Biochemist: The site on this 7,8-dihydroneopterin aldolase from Chloroflexota mixes greasy side chains with charged and polar ones, across helices, loops and a strand. How does an antibody Fv cover the former while satisfying the latter?

The target is: MDKIFIRNLKAIGTLGIHPHEQKTPREILVSVELSTDISRAAENDDIHATINYATLARSIQAYINTHVFLTIEALIEALAVEILHNPLIEELWLRVEKPGAVPNADMVGVEISRRRTD

The starting binder is: VH: EVQLVESGGGLVQPGGSLRLSCAASGFTFSKHNMNWVRQAPGKGLEWVGEIHTKAVSYTTHYAESVKGRFTISRDDSKNSLYLQMNSLKTEDTAVYYCARLVLGFSDDDGEIGVLDPWGQGTTVTVSS VL: DIVMTQTPLSLSVTPGQPASISCKSSQSLLELKVENTFNWVLQKPGQSPQRLIYEVSKRASGVPDRFSGSGSGTDFTLKISRVEAEDVGVYYCMQKFRLLTFGQGTKLEIK

Predicted starting complex, target first:
Amino acid sequence: MDKIFIRNLKAIGTLGIHPHEQKTPREILVSVELSTDISRAAENDDIHATINYATLARSIQAYINTHVFLTIEALIEALAVEILHNPLIEELWLRVEKPGAVPNADMVGVEISRRRTD
Amino acid sequence: EVQLVESGGGLVQPGGSLRLSCAASGFTFSKHNMNWVRQAPGKGLEWVGEIHTKAVSYTTHYAESVKGRFTISRDDSKNSLYLQMNSLKTEDTAVYYCARLVLGFSDDDGEIGVLDPWGQGTTVTVSS
Amino acid sequence: DIVMTQTPLSLSVTPGQPASISCKSSQSLLELKVENTFNWVLQKPGQSPQRLIYEVSKRASGVPDRFSGSGSGTDFTLKISRVEAEDVGVYYCMQKFRLLTFGQGTKLEIK
């Protein structure tokens, strides 16, 4: 299955269980891999036959800008539901990361894989 | 056609309570964040608050002017949004609009971040 | 909260002439990476508000090309190249970073 991806998309949002995290927005990194058929777009150079990853990136950023989460798990599950509303997407891999959230670790995050259920 | 219709406005005394409804049609209501916006007579638009989707446990946020007095809720099975207003003050007198926030994941043409549609509004008058 | 401040609050224009409305945010939307939430909204007399410009400069569906939006950071501008009678109403800027806030509105009238 061919894949389309976005790596390390930067978004600003409210994420974390500590009171200061709920008051101060922070940078959140999102990586996405979508399983889809790219052959039609590649053959005809047709943007309408493929996923518009620029629009997807803006939607992810808007979603994170407008929602408040306590946990990375809640954020990533909610994003997966929203992204899989697109019927062209068969499978989705997501990673959501909090840069610098844990002392002495560069990154902490959650990854999930989800499949369209209907 | 995508449509929102508010109802439940009326005259109420200060300190009283009122519940507004907003009926949605023409789109998948359960997938969208919903907002209440009000407009006092002769004044500009003021955001009242929002309610998110089931995916985030119907999280709500409110403008400081109404926090603690107003409660937003929704019933996705009835395609309905509600605004419960308690401890009403004369400055709460306004036309109340519901509006959908477009986030662009599947239901639109990429107009991300707009409030669309808006309802026609329902009038609340808080007066002795 | 981000305060949105519009100037002017009222504008009277001869038909066929240009109009310009300014909106300033109390915090940089560029630095917050939320410029994509900046919109212009129009409320015509006796009507509900309606979408006009989204993502700073993109016209919503059905909006005539005489409307344009521009700006970045804290400073945003709505321009109408040739005002027509149907353009009367109140224009609001807005942004959505956690909380949604509107400008005070600019009333456009025809001379």

Structural biologist: We can compare variants, each against the best design so far, the reference. Every structure and outcome here is computed rather than measured. Binder residues carry H: or L: for the heavy or light chain, target residues have no prefix, and numbering runs sequentially along each chain, without an antibody scheme.

Biochemist: H:Phe105, in CDR-H3, sits against Ser59, Ile60, Tyr63, Glu82 and Ile83. Suppose H:Phe105Tyr is introduced. What happens to binding?

Structural biologist: It is predicted to weaken greatly, so the start remains the reference. The tyrosine has no reliable placement. Possibly its hydroxyl is hard to bury between these helices.

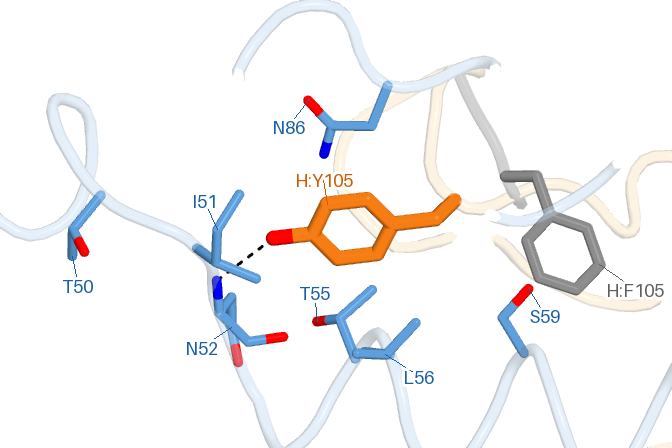
H:Phe105Tyr with Ile51, Thr55, Leu56 and Asn86, showing the old side chain in gray, the new in orange and target residues in blue. Here and below, any dashes link polar atoms that lie close in one sampled model; a bond that most other predictions lack is treated as absent in the text.

Biochemist: H:Gly104 hydrogen-bonds to Ser59 through its backbone. What would you expect from H:Gly104Arg?

Structural biologist: Expect weaker binding, and no change of reference. The arginine's position is uncertain, but I suspect this close approach needs glycine's small size or backbone freedom.

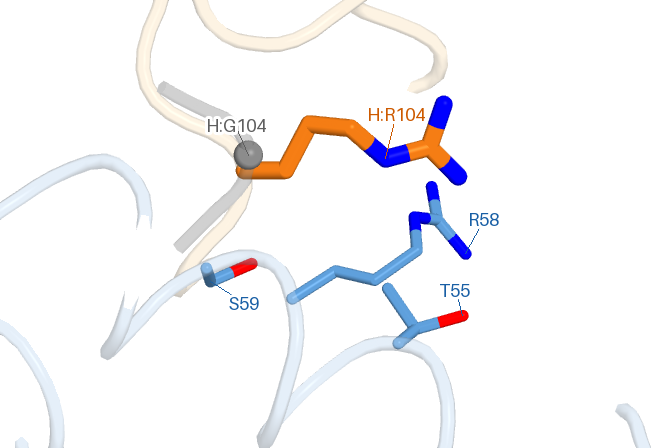
H:Gly104Arg with Thr55, Arg58 and Ser59.

Biochemist: Back to H:Phe105, beside Ile60, Tyr63 and Ile83. How is binding affected by H:Phe105His?

Structural biologist: Very negatively, in the prediction, and the edit is dropped. No dependable pose emerges. A smaller, more polar ring is plausibly a poor match for those hydrophobic neighbours.

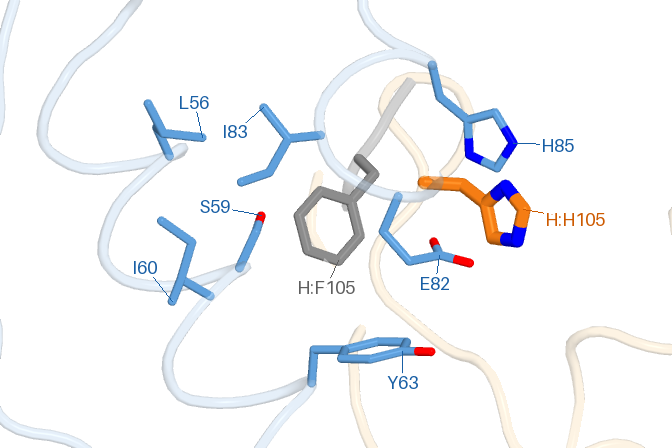
H:Phe105His with Ile60, Tyr63, Glu82 and Ile83.

Biochemist: L:Glu55, in CDR-L2, forms a salt bridge with Arg58. In deciding what to keep, should we expect L:Glu55Asp to bind better or worse?

Structural biologist: Expect about the same as the reference, which stays. Aspartate keeps the charge but, being shorter, only grazes Arg58. That suggests a close salt bridge adds little here.

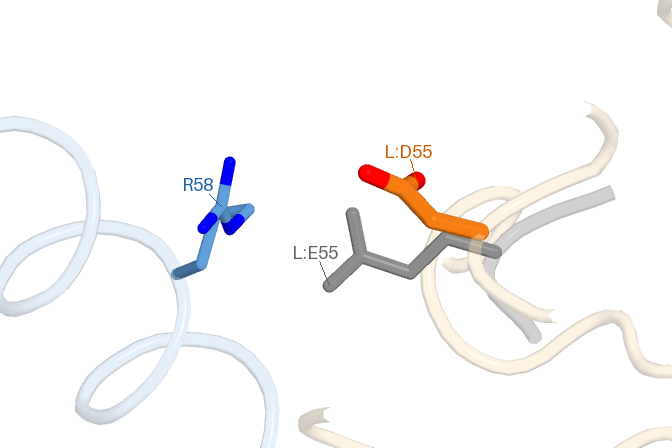
L:Glu55Asp with Arg58.

Biochemist: H:Ser106, in CDR-H3, rests on His85. Describe the predicted effect of H:Ser106His.

Structural biologist: Negligible, so serine stays. Histidine keeps the His85 contact and adds a hydrogen bond to Glu82. That bond may only repay the cost of taking both groups out of water.

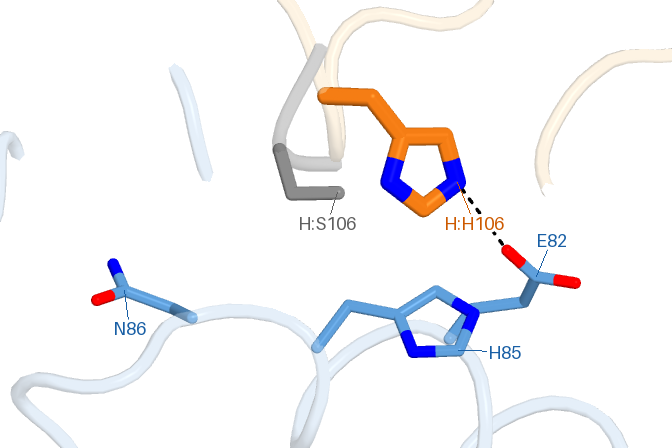
H:Ser106His with Glu82, His85 and Asn86.

Biochemist: H:Lys31, in CDR-H1, also lies against His85. Does H:Lys31Tyr hold less affinity than the reference, or more?

Structural biologist: It is predicted to hold more, and becomes the reference. Tyrosine still contacts His85, while H:Phe105 gains contact with Leu79. A flat ring probably covers the imidazole better than a flexible, charged lysine does.

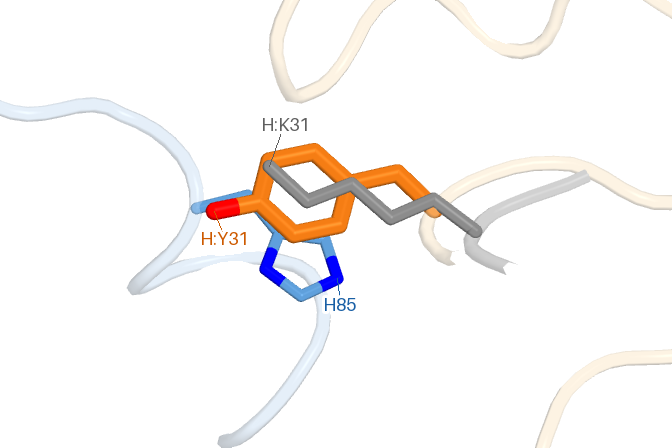
H:Lys31Tyr with His85.

Biochemist: Suppose that tyrosine on His85 is replaced through H:Tyr31Ile. What happens?

Structural biologist: Modelled binding weakens sharply, so tyrosine stays. Isoleucine also touches His85, and H:His52 even gains a hydrogen bond to His67, so the contacts alone don't explain it. I infer that ring shape matters here more than greasiness.

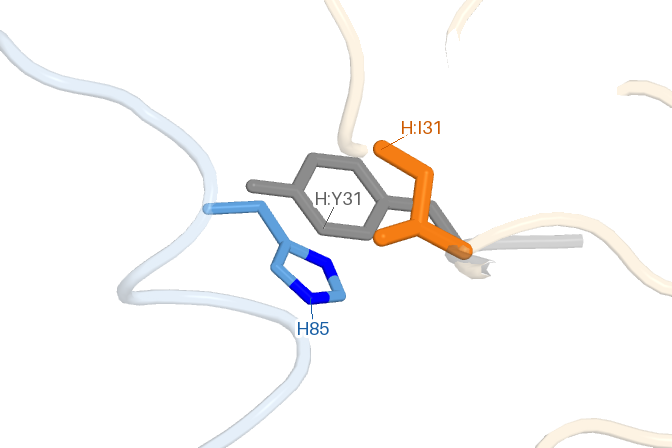
H:Tyr31Ile with His85.

Biochemist: In this reference, H:Phe105 touches Leu56 and Leu79 as well as its original partners. What would you expect from H:Phe105Tyr on this background?

Structural biologist: Expect weaker binding, so phenylalanine is kept. Tyrosine lies against Ile51, Thr55, Leu56, Asn86 and Ile89 and hydrogen-bonds to the Asn52 backbone. H:Leu103 picks up Thr66, and the H:Gly104 backbone bonds to Glu82. The ring has apparently left its pocket for a place that accommodates the hydroxyl, and the new contacts don't seem to compensate.

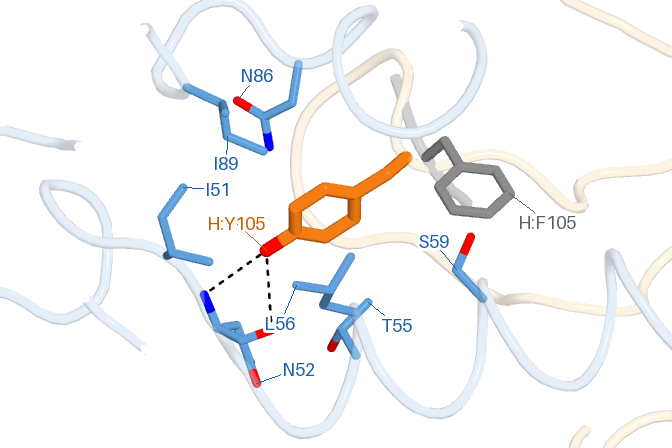
H:Phe105Tyr with Ile51, Asn52, Leu56, Asn86 and Ile89.

Biochemist: H:Ile112, in CDR-H3, leans on Arg58 and Ser59. How is binding affected by H:Ile112Val?

Structural biologist: Hardly at all, as modelled, and isoleucine stays. Valine keeps Arg58 but loses Ser59, while the H:Gly110 backbone gains a hydrogen bond to Arg58. A smaller branched hydrocarbon seems adequate.

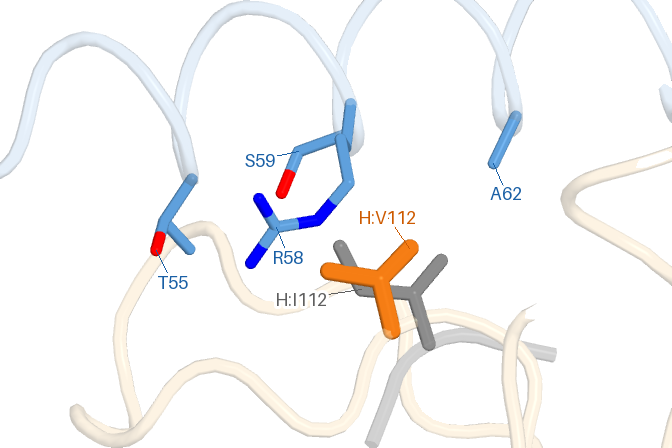
H:Ile112Val with Thr55, Arg58, Ser59 and Ala62.

Biochemist: At that same contact with Arg58 and Ser59, should H:Ile112Glu bind better or worse than the reference?

Structural biologist: Far worse, by prediction, so it isn't kept. Glutamate touches both residues and hydrogen-bonds to Ser59, but forms no salt bridge with Arg58, and the H:Leu103 backbone loses its own bond to Ser59. The carboxylate probably pays for partial burial and competes with the loop's backbone.

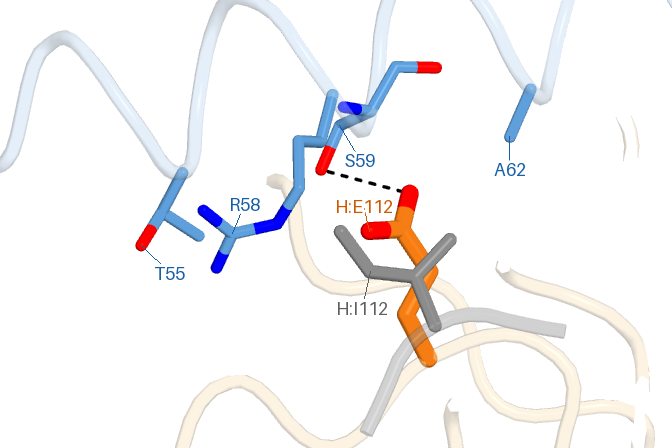
H:Ile112Glu with Thr55, Arg58, Ser59 and Ala62.

Biochemist: Besides that backbone bond, H:Leu103 contacts Ala62. This trial pairs H:Leu103Gly with H:Ile112Asn, replacing the isoleucine on Arg58 and Ser59. The predicted consequence?

Structural biologist: Decline, and a large one, so neither is kept. Glycine makes no lasting contact, and asparagine sits on Ala62 instead. L:Lys96 gains a hydrogen bond to the Thr66 backbone, while L:Arg98 meets Val68 but loses its bond to Thr14. Removing two hydrophobic side chains may unseat CDR-H3, though I can't divide the blame.

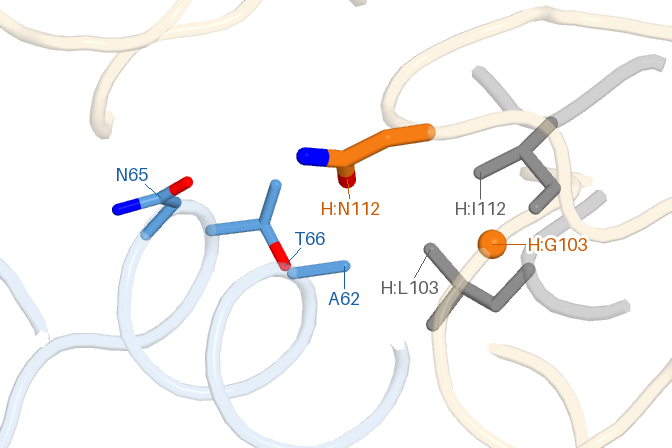
H:Leu103Gly and H:Ile112Asn with Ala62, Asn65 and Thr66, the old binder overlaid on the new pose.

Biochemist: H:Phe105 occupies the pocket lined by Leu56, Ile60, Tyr63, Leu79 and Ile83. Does H:Phe105Arg hold less affinity, or more?

Structural biologist: It is computed to hold less, and the reference stands. Arginine only brushes Ser59, Glu82, His85 and Asn86. Its charge presumably keeps it out of the hydrophobic interior.

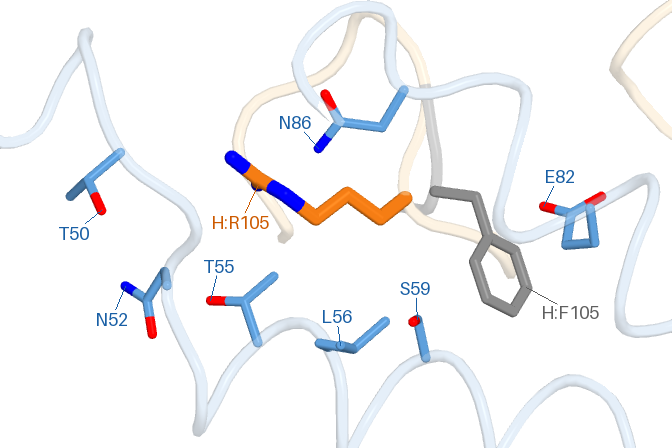
H:Phe105Arg with Leu56, Ser59, Glu82 and Asn86.

Biochemist: H:Asn33, in CDR-H1, hydrogen-bonds to His67, and H:Val56, in CDR-H2, touches Phe69. Suppose H:Asn33Asp and H:Val56Met are introduced together. What happens?

Structural biologist: Binding is predicted to improve, and both enter the reference. Aspartate keeps the His67 bond, while methionine spreads over Tyr63, His67, Phe69 and Ala78. A charged acceptor may suit the histidine, and a longer, flexible side chain may fit this surface better. Either edit, or both, could be responsible.

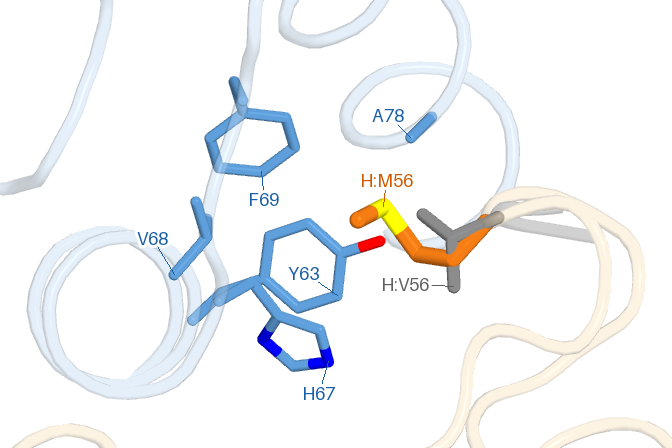
H:Val56Met with Tyr63, His67, Phe69 and Ala78.

Biochemist: L:Phe97, in CDR-L3, rests on Pro25, and H:Phe105 still fills its pocket. What would you expect from H:Phe105Lys with L:Phe97Leu?

Structural biologist: Expect weaker binding, so both are dropped. Lysine trades the pocket contacts for a salt bridge with Glu82, and leucine merely skims Asn65 and Thr66. An emptied pocket would fit the other H:Phe105 trials, but losing the light-chain ring may also matter.

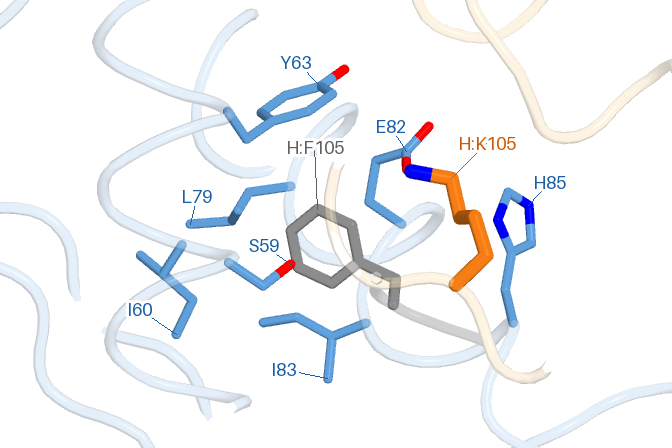
H:Phe105Lys with Ile60, Tyr63, Glu82 and Ile83.

Biochemist: H:Met56 covers Tyr63, His67, Phe69 and Ala78, and L:Asn36, in CDR-L1, hydrogen-bonds to Asn65. How is binding affected by H:Met56Gln with L:Asn36Gln?

Structural biologist: It isn't, really, in the prediction, so the reference is unchanged. H:Gln56 keeps His67 and Phe69 and bonds to the Val68 backbone. L:Gln36 keeps the Asn65 bond and reaches Ala62. Hydrogen bonds also appear from H:His52 to His67 and from H:Thr53 to Glu82. Polar gains may offset lost packing, though the edits could mask each other.

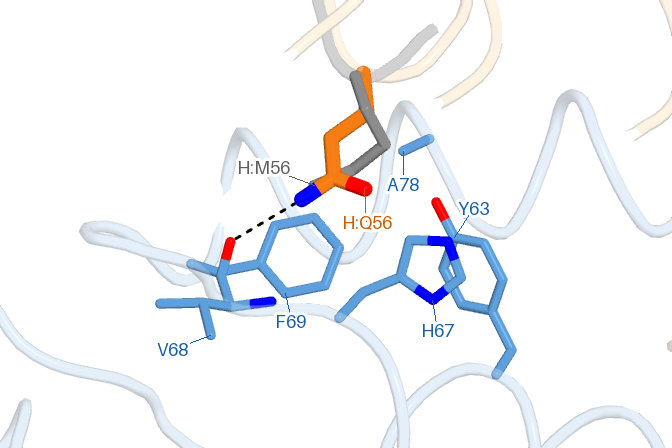
H:Met56Gln with His67, Val68, Phe69 and Ala78.

Biochemist: L:Val34, in CDR-L1, sits against Asn65. Should L:Val34Ala bind better or worse than the reference?

Structural biologist: Better, by prediction, and it becomes the reference. Alanine still touches Asn65. New contacts join H:Asp107 to Pro87, L:Lys33 to Lys10 and L:Phe97 to Ile12, while H:Met56 loses Tyr63. Less bulk against the helix may let the surrounding loops settle closer.

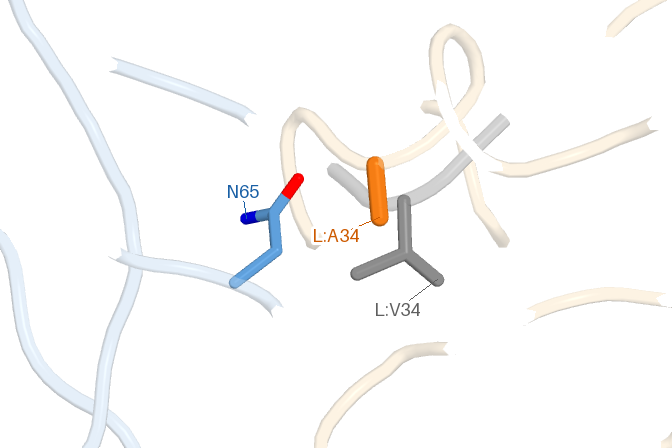
L:Val34Ala with Asn65.

Biochemist: L:Glu55 lies against Arg58 in a salt bridge, and L:Lys96, in CDR-L3, touches Thr66. A verdict on the predicted effect of L:Glu55Leu with L:Lys96Ile?

Structural biologist: Decline, a steep one, so neither is kept. Neither new side chain holds a contact, and the binder shifts, parting H:Met56 from Ala78, H:Asp107 from Pro87 and H:Ile112 from Ser59. The charged residues may help set the pose. Since L:Glu55Asp is tolerated, losing the close salt bridge is unlikely to be the whole reason, and this trial doesn't separate the edits.

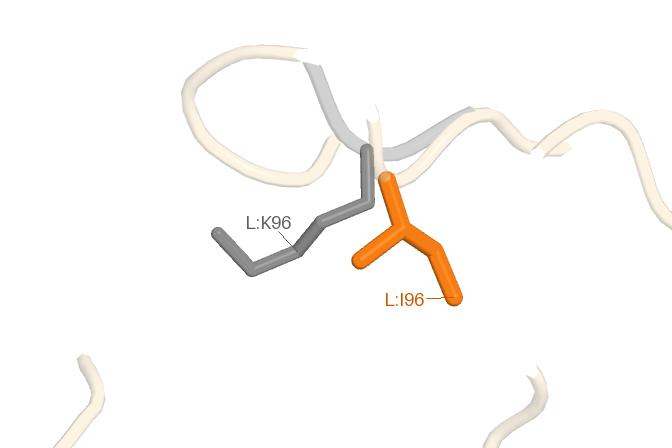
L:Lys96Ile, with the old binder overlaid on the new pose and no target residue near enough to draw.

Biochemist: Which design comes out best overall?

Structural biologist: The one carrying H:Lys31Tyr, H:Asn33Asp, H:Val56Met and L:Val34Ala. It is predicted to bind far better than the start, and its interface is modelled with confidence.

Its sequence is: VH: EVQLVESGGGLVQPGGSLRLSCAASGFTFSYHDMNWVRQAPGKGLEWVGEIHTKAMSYTTHYAESVKGRFTISRDDSKNSLYLQMNSLKTEDTAVYYCARLVLGFSDDDGEIGVLDPWGQGTTVTVSS VL: DIVMTQTPLSLSVTPGQPASISCKSSQSLLELKAENTFNWVLQKPGQSPQRLIYEVSKRASGVPDRFSGSGSGTDFTLKISRVEAEDVGVYYCMQKFRLLTFGQGTKLEIK

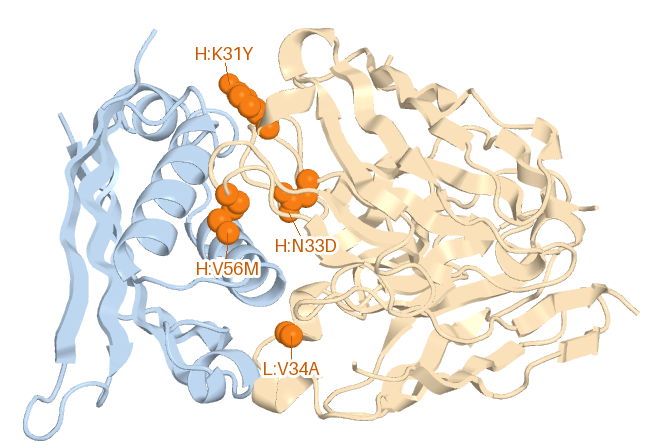
The whole final complex, with the target pale blue, the binder pale orange and side chains that differ from the start as orange spheres.

Biochemist: So what does this target want from a binder?

Structural biologist: The predictions favor H:Phe105 in the hydrophobic pocket between the helices, supported by the backbone bonds of H:Leu103 and H:Gly104 to Ser59 and by isoleucine or valine at H:112. They favor an aromatic ring at H:31 against His85 and a small side chain at L:34 against Asn65. Around His67 and Phe69, they favor H:Asp33 paired with a long side chain at H:56. On the light chain, the best design also keeps an acid at L:55 near Arg58, L:Lys96 on Thr66, L:Phe97 on Ile12 and Pro25, and L:Arg98 bonded to Thr14 and the target backbone, although their individual worth is unresolved.

They disfavor a hydroxyl, polar ring or positive charge at H:105, arginine at H:104, isoleucine at H:31 and glutamate at H:112. The same goes for stripping the hydrophobic side chains from H:103 and H:112 together, or the charges from L:55 and L:96 together. Across these trials, an extra hydrogen bond is no guarantee of better predicted binding, and close fit appears to count for more.